# Editing an antibody Fv against a bacterial carrier domain-containing protein

The target is a bacterial carrier domain-containing protein: MDEATIRKNLKRWILDHSKVAVRGDLQDDTPILEQGILSSLDIVEFVLYIESLRGEEVDTDAIEPEVFTSVETLWKGFFEPLRKSA

The starting Fv, with heavy (HC) and light (LC) chains each numbered sequentially: VH: EVQLVESGGGLVQPGRSLRLSCTASGFNVRYAQISWVRQAPGKGLEWVAEIITHKGEVHTEYAESVKGRFTISRDDSKSIVYLQMNSLRTEDTALYYCTRLSFAFARGGYHLYYYMDVWGKGTTVTVSS VL: DIQMTQSPSSVSASVGDRVTITCRASQSNVYGINWYQQKPGKAPKLLIYATNKLQSGVPSRFSGSGSGTDFTLTISSLQPEDFASYFCQQGSSYPWTFGGGTKVEME

Co-folded model of the target and the binder:
């Protein structure tokens, strides 16, 4: 699955699970927690979805708190390392 | 920059009320997880109350020692979190801090845990006859 | 409620000493401990979250470890600015609870 598709799937999941109205398109740098689009209570379910996109489990002990800031940080934290190791 | 500034402390008699304010800047207080934590003179830290919004609904939690007497609330337009303290007792005497919480994953599982990454300087409440 | 028992309540130490502070949870379902430093007249400051992760800007001489019910904060080589009180805190379930504190003071 290529980068563009992963970023699109992340945005779709975020929008499907938000009850806060998001004006316009969700951008890769939109701060999803700071703007209340998701909250900390969504994060466990989101990580399970991220695992399904990765095709492998996430090491939850290695997650930095800042990784959930935006689609861009999610890409860099959960997906970009997989491409470099492959 | 992220800041929390408390105000509204003072000297009050037992049984009276006082409202503390926590003014937030550098982030949207509506979607932050905010707690009050107090410290009696020469003592340790005690969590008091917390407010968070999830999916458009406000959720609050209280320590048993203040439940029914204290109310945490928020004015989003002013970026202020309030602690309304009713029926004050001498044991409520403390320095009251406003804190912002963040989260991390619990070790070995898919469960979150929380920590206080931003603290204000505190406001002093003295309850004395 | 999860009680956090912190020991010692105080320690006298010299610059360069290794200092270890312990924190014990009353229940085994505490999966992470946070550590805060508080200097006299100041607000607490986060040092360590998630048992062993250093907050940004915290010197590497601070480290945390532990699992189950037993957790430690270690200062590998005490510096003059490290004389302060230290508190552990569990963030697993309400109410958030703190240890009673450890005062690290100059010998």
């Amino acid at each position: 699955m290529d980068e563009a598709t992963i970023r699109k799937n992340l945005k779709r999941w975020i929008l499907d699970h938000s009850k806060v109205a998001v004006r316009g398109d969700l951008q890769d740098d939109t701060p999803i927690l700071e703007q209340g689009i998701l909250s900390s209570l969504d994060i466990v379910e989101f990580v399970l979805y991220i695992e399904s996109l990765r095709g492998e489990e996430v090491d939850t002990d290695a997650i930095e708190p800042e990784v959930f800031t935006s689609v861009e940080t999610l890409w860099k934290g959960f997906f970009e390392p997989l491409r470099k190791s492959a | 920059e992220v800041q929390l500034v408390e105000s509204g402390g003072g000297l009050v008699q037992p049984g009276r009320s006082l409202r503390l304010s926590c003014t937030a800047s550098g982030f949207n207080v509506r979607y932050a997880q905010i707690s009050w934590v107090r410290q009696a003179p020469g003592k340790g830290l005690e969590w008091v109350a917390e407010i968070i919004t999830h999916k458009g609904e406000v959720h609050t939690e209280y320590a048993e020692s203040v439940k029914g007497r204290f109310t945490i609330s928020r004015d989003d337009s002013k970026s202020i979190v309030y602690l309304q303290m009713n029926s004050l007792r001498t044991e409520d005497t403390a320095l009251y801090y406003c804190t912002r919480l963040s989260f991390a994953f619990a070790r070995g599982g898919y469960h979150l845990y929380y920590y206080m990454d931003v603290w204000g300087k505190g406001t002093t409440v003295t309850v004395s006859s | 409620d999860i009680q956090m028992t912190q020991s010692p309540s105080s320690v006298s130490a010299s610059v360069g000493d290794r200092v270890t502070i312990t924190c014990r949870a009353s229940q085994s379902n505490v999966y992470g401990i946070n550590w805060y430093q508080q200097k006299p007249g100041k607000a607490p400051k986060l040092l360590i979250y998630a048992t062993n992760k250093l907050q940004s800007g915290v010197p590497s001489r601070f480290s945390g470890s532990g699992s189950g019910t037993d957790f430690t904060l270690t200062i590998s080589s005490l510096q003059p600015e490290d004389f302060a009180s230290y508190f552990c805190q569990q963030g697993s379930s309400y109410p958030w609870t703190f240890g009673g504190g450890t005062k690290v003071e100059m010998e």

Every structure and outcome here is a computed prediction, and none has been tested by experiment.

## The heavy-chain loops and the target's hydrophobic face

Trial 1 is HC K55→H + F103→V. HC K55 forms a salt bridge with target D42, hydrogen-bonds to the H17 backbone and lies against K19, while HC F103 nestles among target L33, S40, I43 and F68. Per the model, the pair probably impairs recognition severely. No reliable pose emerges, so the lost charge, the lost ring or both could be responsible.

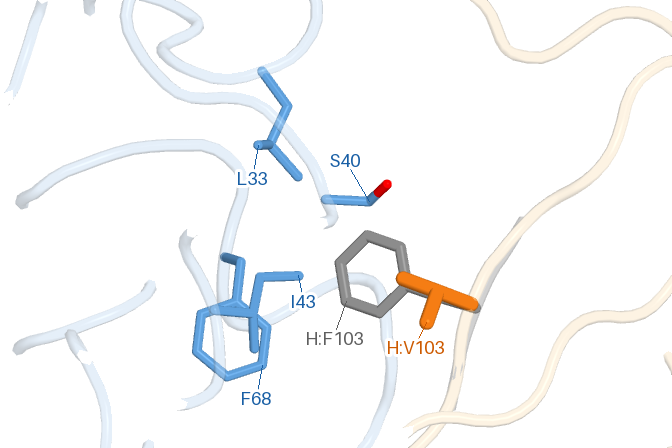
HC F103→V, with the old side chain gray, the new one orange, and target L33, S40, I43 and F68 blue. The close-ups each come from a single predicted structure, whose polar contacts are dashed; some don't hold up in repeat predictions, and the text doesn't count them.

Trial 2 is HC Y31→F + Y110→K. HC Y31 rests on target Q35 and G36; HC Y110 covers target V47, L48, E51 and T60 and hydrogen-bonds to E51. The variant is predicted to be about as able to bind, and is not kept. HC F31 retains the same neighbors, while HC K110 lies along target V47 and L48 and forms a salt bridge with E51, plausibly compensating for the ring.

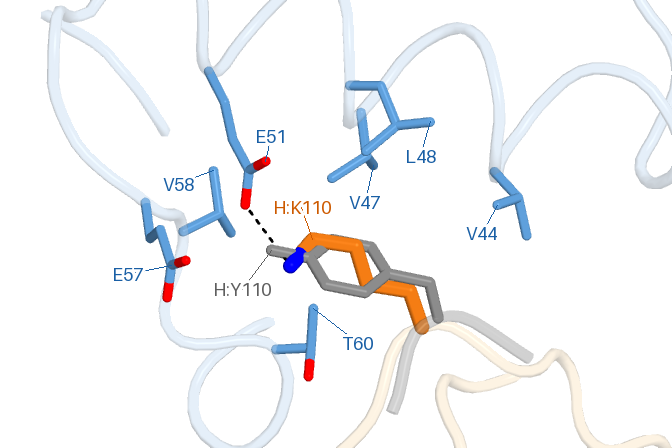
HC Y110→K among target V47, L48, E51 and T60.

Trial 3, HC F103→L + Y114→S, changes the ring beside target I43 and F68 and a tyrosine that grazes target S40 and L41. Versus the incumbent, still the starting design, it is predicted to bind far worse. No dependable pose results. Leucine is still hydrophobic, so either that is not enough or HC Y114 matters more than its light contact suggests.

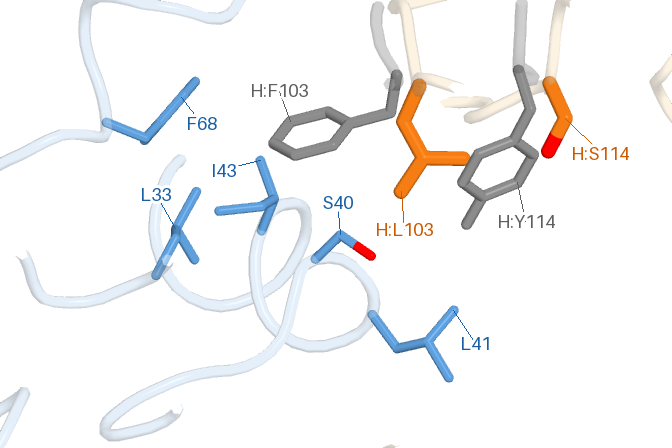
HC F103→L + Y114→S with target L33, S40, L41, I43 and F68.

Trial 4, HC Q33→N + F103→Q, shortens a residue that brushes target S40 and replaces the same ring with an amide. The modelled complex is likely far looser than the incumbent's, and its geometry is uncertain. HC F103 is the common thread in the losses so far, suggesting that this nonpolar patch favors a large aromatic side chain.

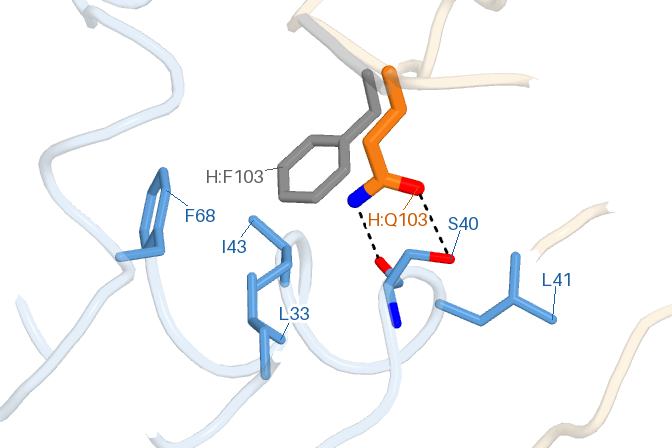
HC F103→Q with target L33, S40, L41, I43 and F68.

Trial 5 is HC Y31→Q + F105→V. HC Y31 meets target Q35 and G36, and HC F105 spans target I43, V47, T60, I63 and F68. Set against the incumbent, the variant has much the same computed binding and is dropped. HC Q31 adds target E34. HC V105 keeps only target I63, now with a backbone hydrogen bond. The loop's grip shifts: HC G108 and G109 lose their backbone bonds while HC R107 gains one to target D61, perhaps balancing the account.

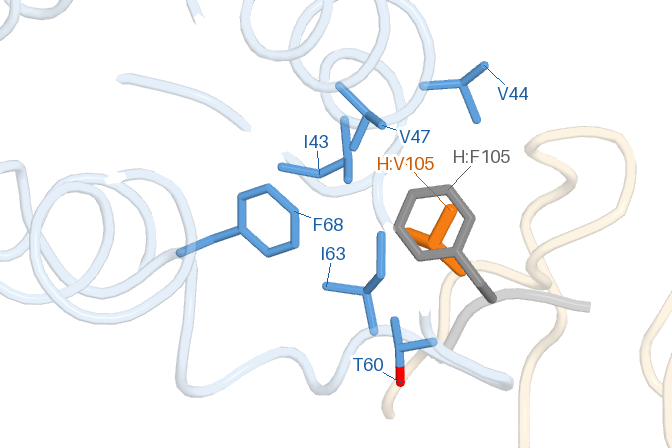
HC F105→V with target I43, V47, T60, I63 and F68.

## Around target P65, S39 and T60

Trial 6, HC Y115→F + LC Y49→F, removes two hydroxyls near target P65, which HC Y115 skims and LC Y49 leans on. Introduce these edits and what you get is no real shift in predicted binding, so the incumbent stays. Neither phenylalanine holds a lasting contact, suggesting that this edge contributes little.

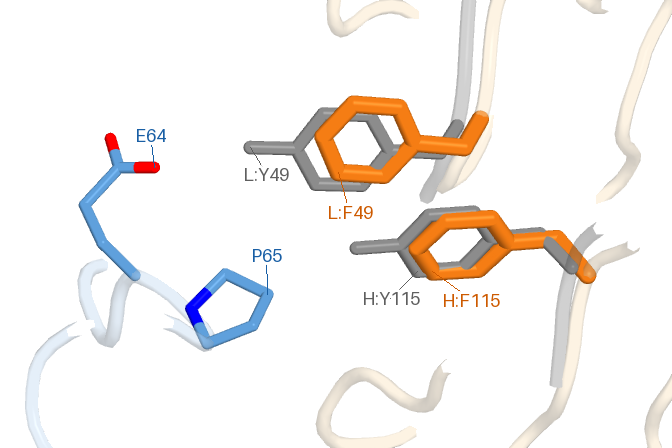
LC Y49→F + HC Y115→F near target E64 and P65.

Trial 7 is HC H54→D + Y110→P. HC H54 hydrogen-bonds to target S39 and touches L41; HC Y110 lies over the target helix bearing L48 and E51. Per the model, recognition probably suffers greatly. There is no trustworthy pose to inspect, but aspartate may repel target D42, and proline may distort CDR-H3 besides removing a broad contact.

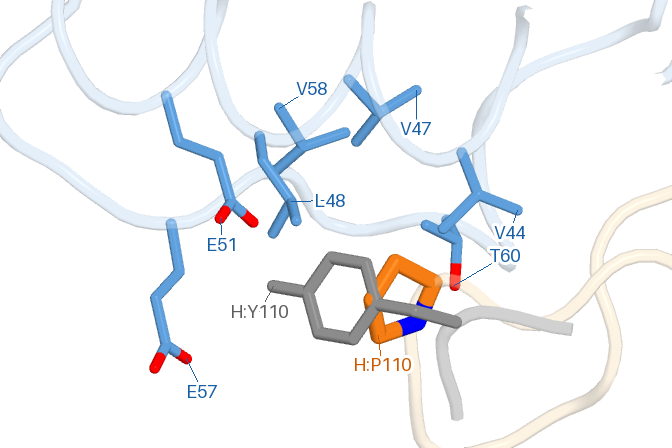
HC Y110→P among target V47, L48, E51 and T60.

Trial 8 is HC F105→L + L112→I. HC F105 contacts target I43, V47, T60, I63 and F68, and HC L112 sits on target S40, I43 and V44. The variant is predicted to be better able to bind and becomes the incumbent. HC L105 gives up target V47, and HC I112 holds target I43 and V44. New hydrogen bonds join the HC A106 backbone to target T60 and HC Y114 to target S40. The reshaped hydrophobic pair may let the loop settle more snugly.

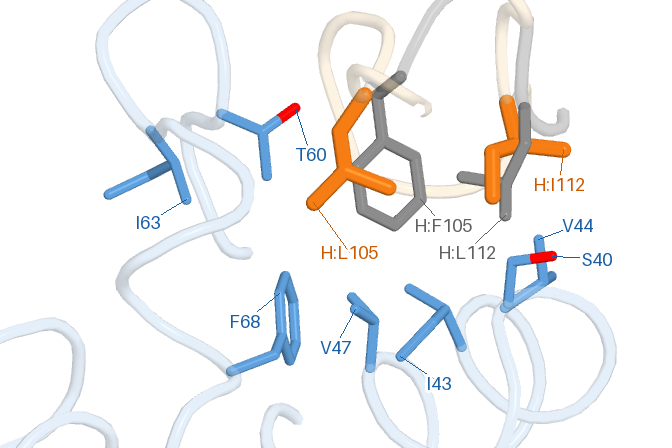
HC F105→L + L112→I with target S40, I43, V44, V47, T60, I63 and F68.

Trial 9 is HC A106→G + LC Y49→P. In the incumbent, the HC A106 backbone hydrogen-bonds to target T60, and LC Y49 to target E64. The modelled complex is likely tighter, and both edits carry forward. HC G106 keeps its bond, while LC P49 makes no persistent contact. The contacts do not explain the gain, though glycine might ease a turn in the loop.

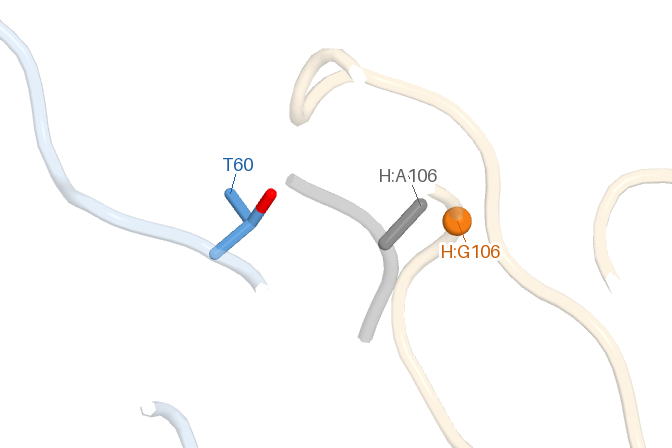
HC A106→G beside target T60.

Trial 10, HC N28→V + G108→A, alters residues that only graze target E34 and T60, respectively. Set against the incumbent, its predicted binding is essentially indistinguishable, and neither edit is kept. Both contacts remain marginal, which probably explains the indifference.

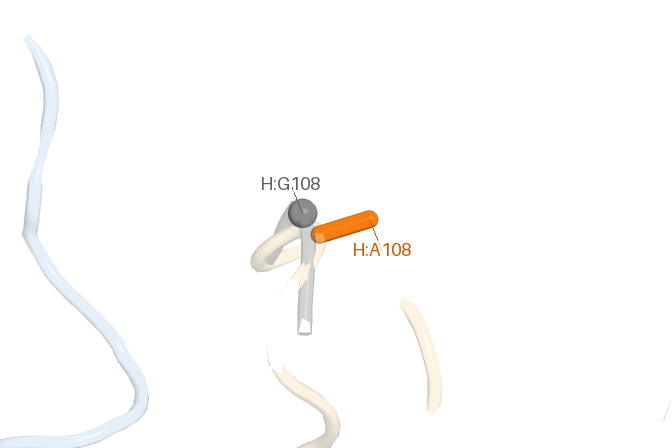
HC G108→A, with no target residue near enough to draw.

## The target helix beginning at S40

Trial 11 is HC F103→P + Y114→D. HC F103 now reaches target P65 as well as L33, S40, I43 and F68, and HC Y114 rests on and hydrogen-bonds to target S40. Introduce the pair and what you get is a steep decline in predicted binding. No credible pose remains, plausibly because both rings around target S40 are gone.

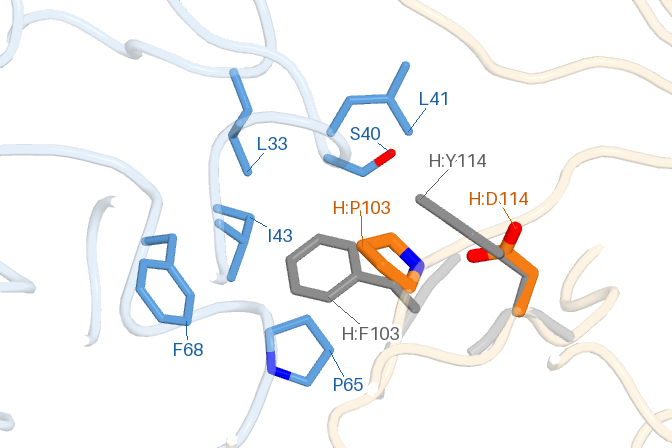
HC F103→P + Y114→D laid onto the incumbent's pose, with target L33, S40, L41, I43, P65 and F68.

Trial 12 is HC L105→I + Y114→I. Here HC L105 touches target T60 and I63, and HC Y114 holds target S40. Per the model, these edits probably weaken recognition sharply. HC I105 still engages target I43, I63 and F68, but HC I114 loses steady contact, HC I112 leaves target S40, and LC K53 loses its bond to the target D61 backbone. Removing the tyrosine seems the likelier cause, although it is not tested alone.

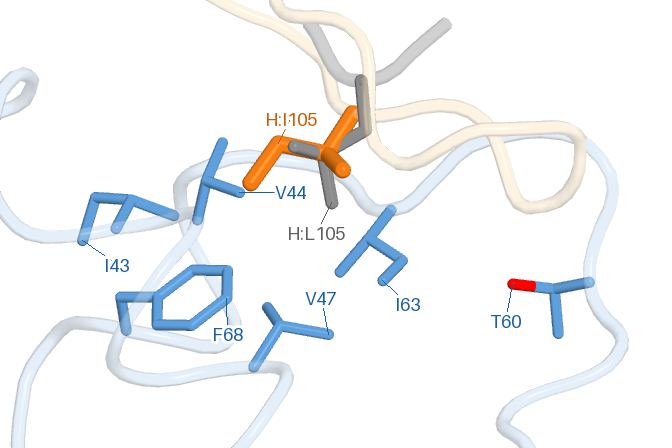
HC L105→I with target I43, V47, T60, I63 and F68.

Trial 13 is HC I52→L + H54→Q. HC I52 brushes target S40 and L41, while HC H54 bonds to target S39 and rests on L41. The variant is expected to be less able to bind. HC L52 has no stable contact, HC Q54 keeps target L41 without the S39 bond, and HC K55 loses its bond to target H17. CDR-H2 may depend on precisely placed polar groups.

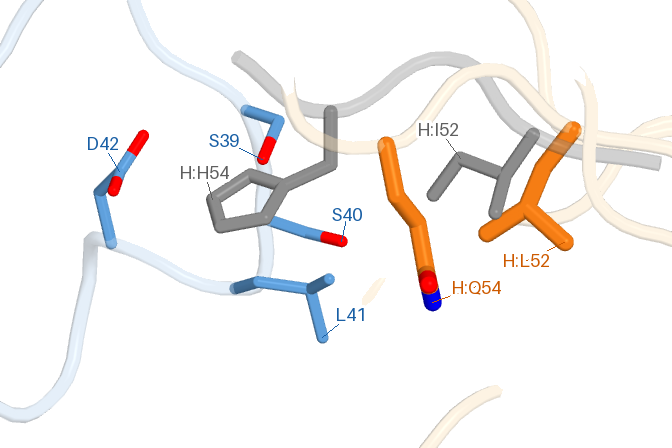
HC I52→L + H54→Q with target S39, S40, L41 and D42.

Trial 14, HC H54→D + G109→P, changes that same histidine and a glycine whose backbone hydrogen-bonds to target T60. Versus the incumbent, it is predicted to bind worse. HC D54 preserves the contacts with target S39 and L41 but brings negative charge close to D42. HC P109, lacking a backbone NH, makes no bond to target T60. Either cost could outweigh the added contact of HC Y110 with target V47 and T60.

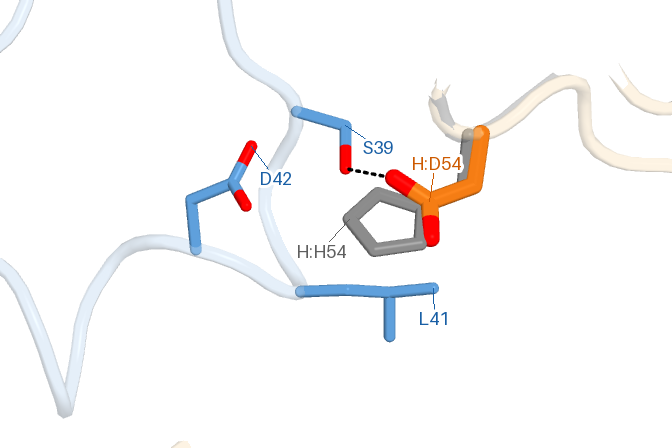
HC H54→D beside target S39, L41 and D42.

## The loop tips and the patch around target I63

Trial 15 is HC N28→K + G106→T. HC N28 skims target E34, and the HC G106 backbone bonds to target T60. The modelled complex is likely looser than the incumbent's. HC K28 still only skims target E34, while HC T106 and L105 both lose target T60. A β-branched side chain may fit this turn less well than glycine or alanine.

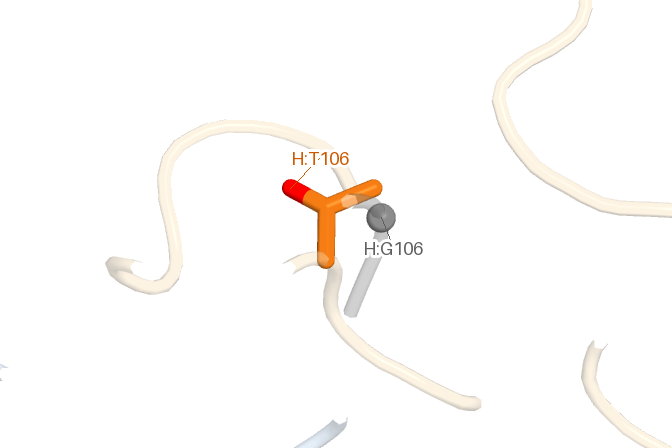
HC G106→T, with no target residue near enough to draw.

Trial 16 is HC G56→L + G108→L. HC G56 has no regular partner, and HC G108 just reaches target T60. Set against the incumbent, the variant's computed binding is superior, and both edits are adopted. HC L56 lies against target K19 and V20, while HC L108 lightly brushes target V47, E51, E57, V58 and T60. HC K55 loses its bond to target H17 and its salt bridge with D42, so the added nonpolar contact apparently more than repays them.

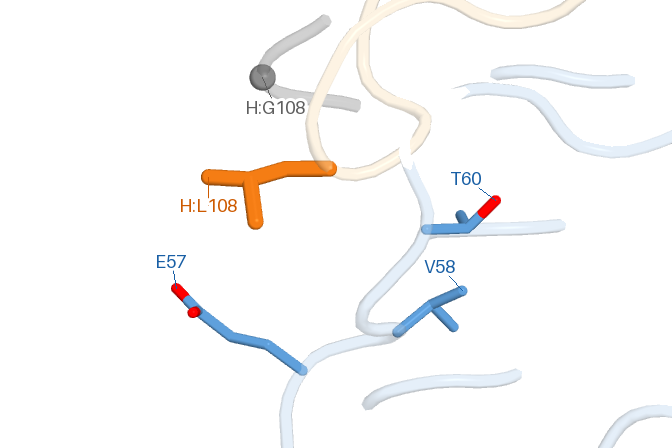
HC G108→L near target E57, V58 and T60.

Trial 17 is HC L105→F + Y113→N. HC L105 now contacts target I43, I63 and F68, whereas HC Y113 has no consistent partner. Introduce these edits and what you get is little shift in predicted binding, so they are not kept. HC F105 regains target V47 and T60, but HC F103 loses target P65 and HC I112 loses target S40. The larger ring seems mostly to redistribute contact.

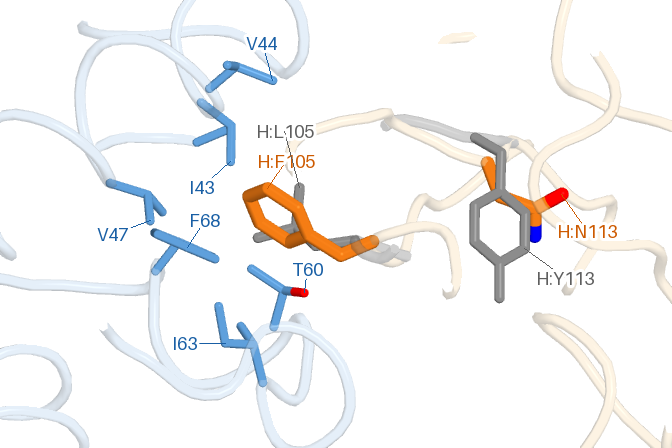
HC L105→F + Y113→N with target I43, V47, T60, I63 and F68.

## The whole interface

The best design, predicted to bind far better than the start, carries HC G56→L + F105→L + A106→G + G108→L + L112→I and LC Y49→P: VH: EVQLVESGGGLVQPGRSLRLSCTASGFNVRYAQISWVRQAPGKGLEWVAEIITHKLEVHTEYAESVKGRFTISRDDSKSIVYLQMNSLRTEDTALYYCTRLSFALGRLGYHIYYYMDVWGKGTTVTVSS VL: DIQMTQSPSSVSASVGDRVTITCRASQSNVYGINWYQQKPGKAPKLLIPATNKLQSGVPSRFSGSGSGTDFTLTISSLQPEDFASYFCQQGSSYPWTFGGGTKVEME

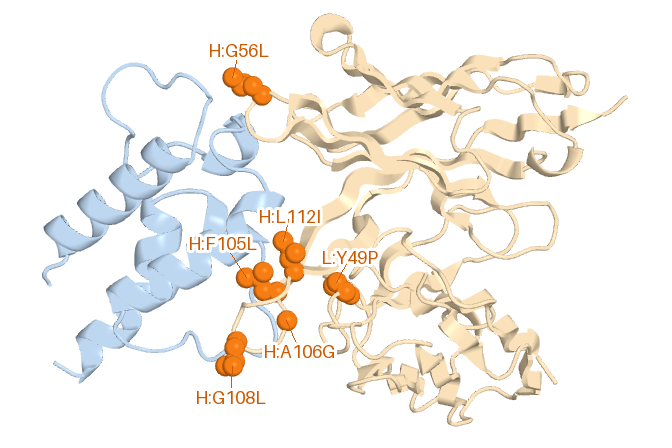
The final complex, with the target pale blue, the binder pale orange and side chains that differ from the start as orange spheres.

The predictions favor a hydrophobic CDR-H3 over target L33, I43, V44, I63 and F68, flanked by hydrogen bonds. Because edits come in pairs, each positional preference is an inference. The strongest are for phenylalanine at HC 103 and for tyrosine at HC 114, facing target S40. HC 105 accepts leucine or phenylalanine, alongside isoleucine at HC 112. HC 110 suits a side chain with a nonpolar body and a tip that can pair with target E51, such as tyrosine or lysine.

At the rim, the predictions favor histidine at HC 54 for target S39, glycine at HC 106, and leucines at HC 56 and 108. HC 31 and LC 49 are permissive, and the HC K55 salt bridge appears expendable. They argue against removing the ring at HC 103 or 114, placing an acid near target D42, crowding HC 106, or putting proline at HC 103, 109 or 110.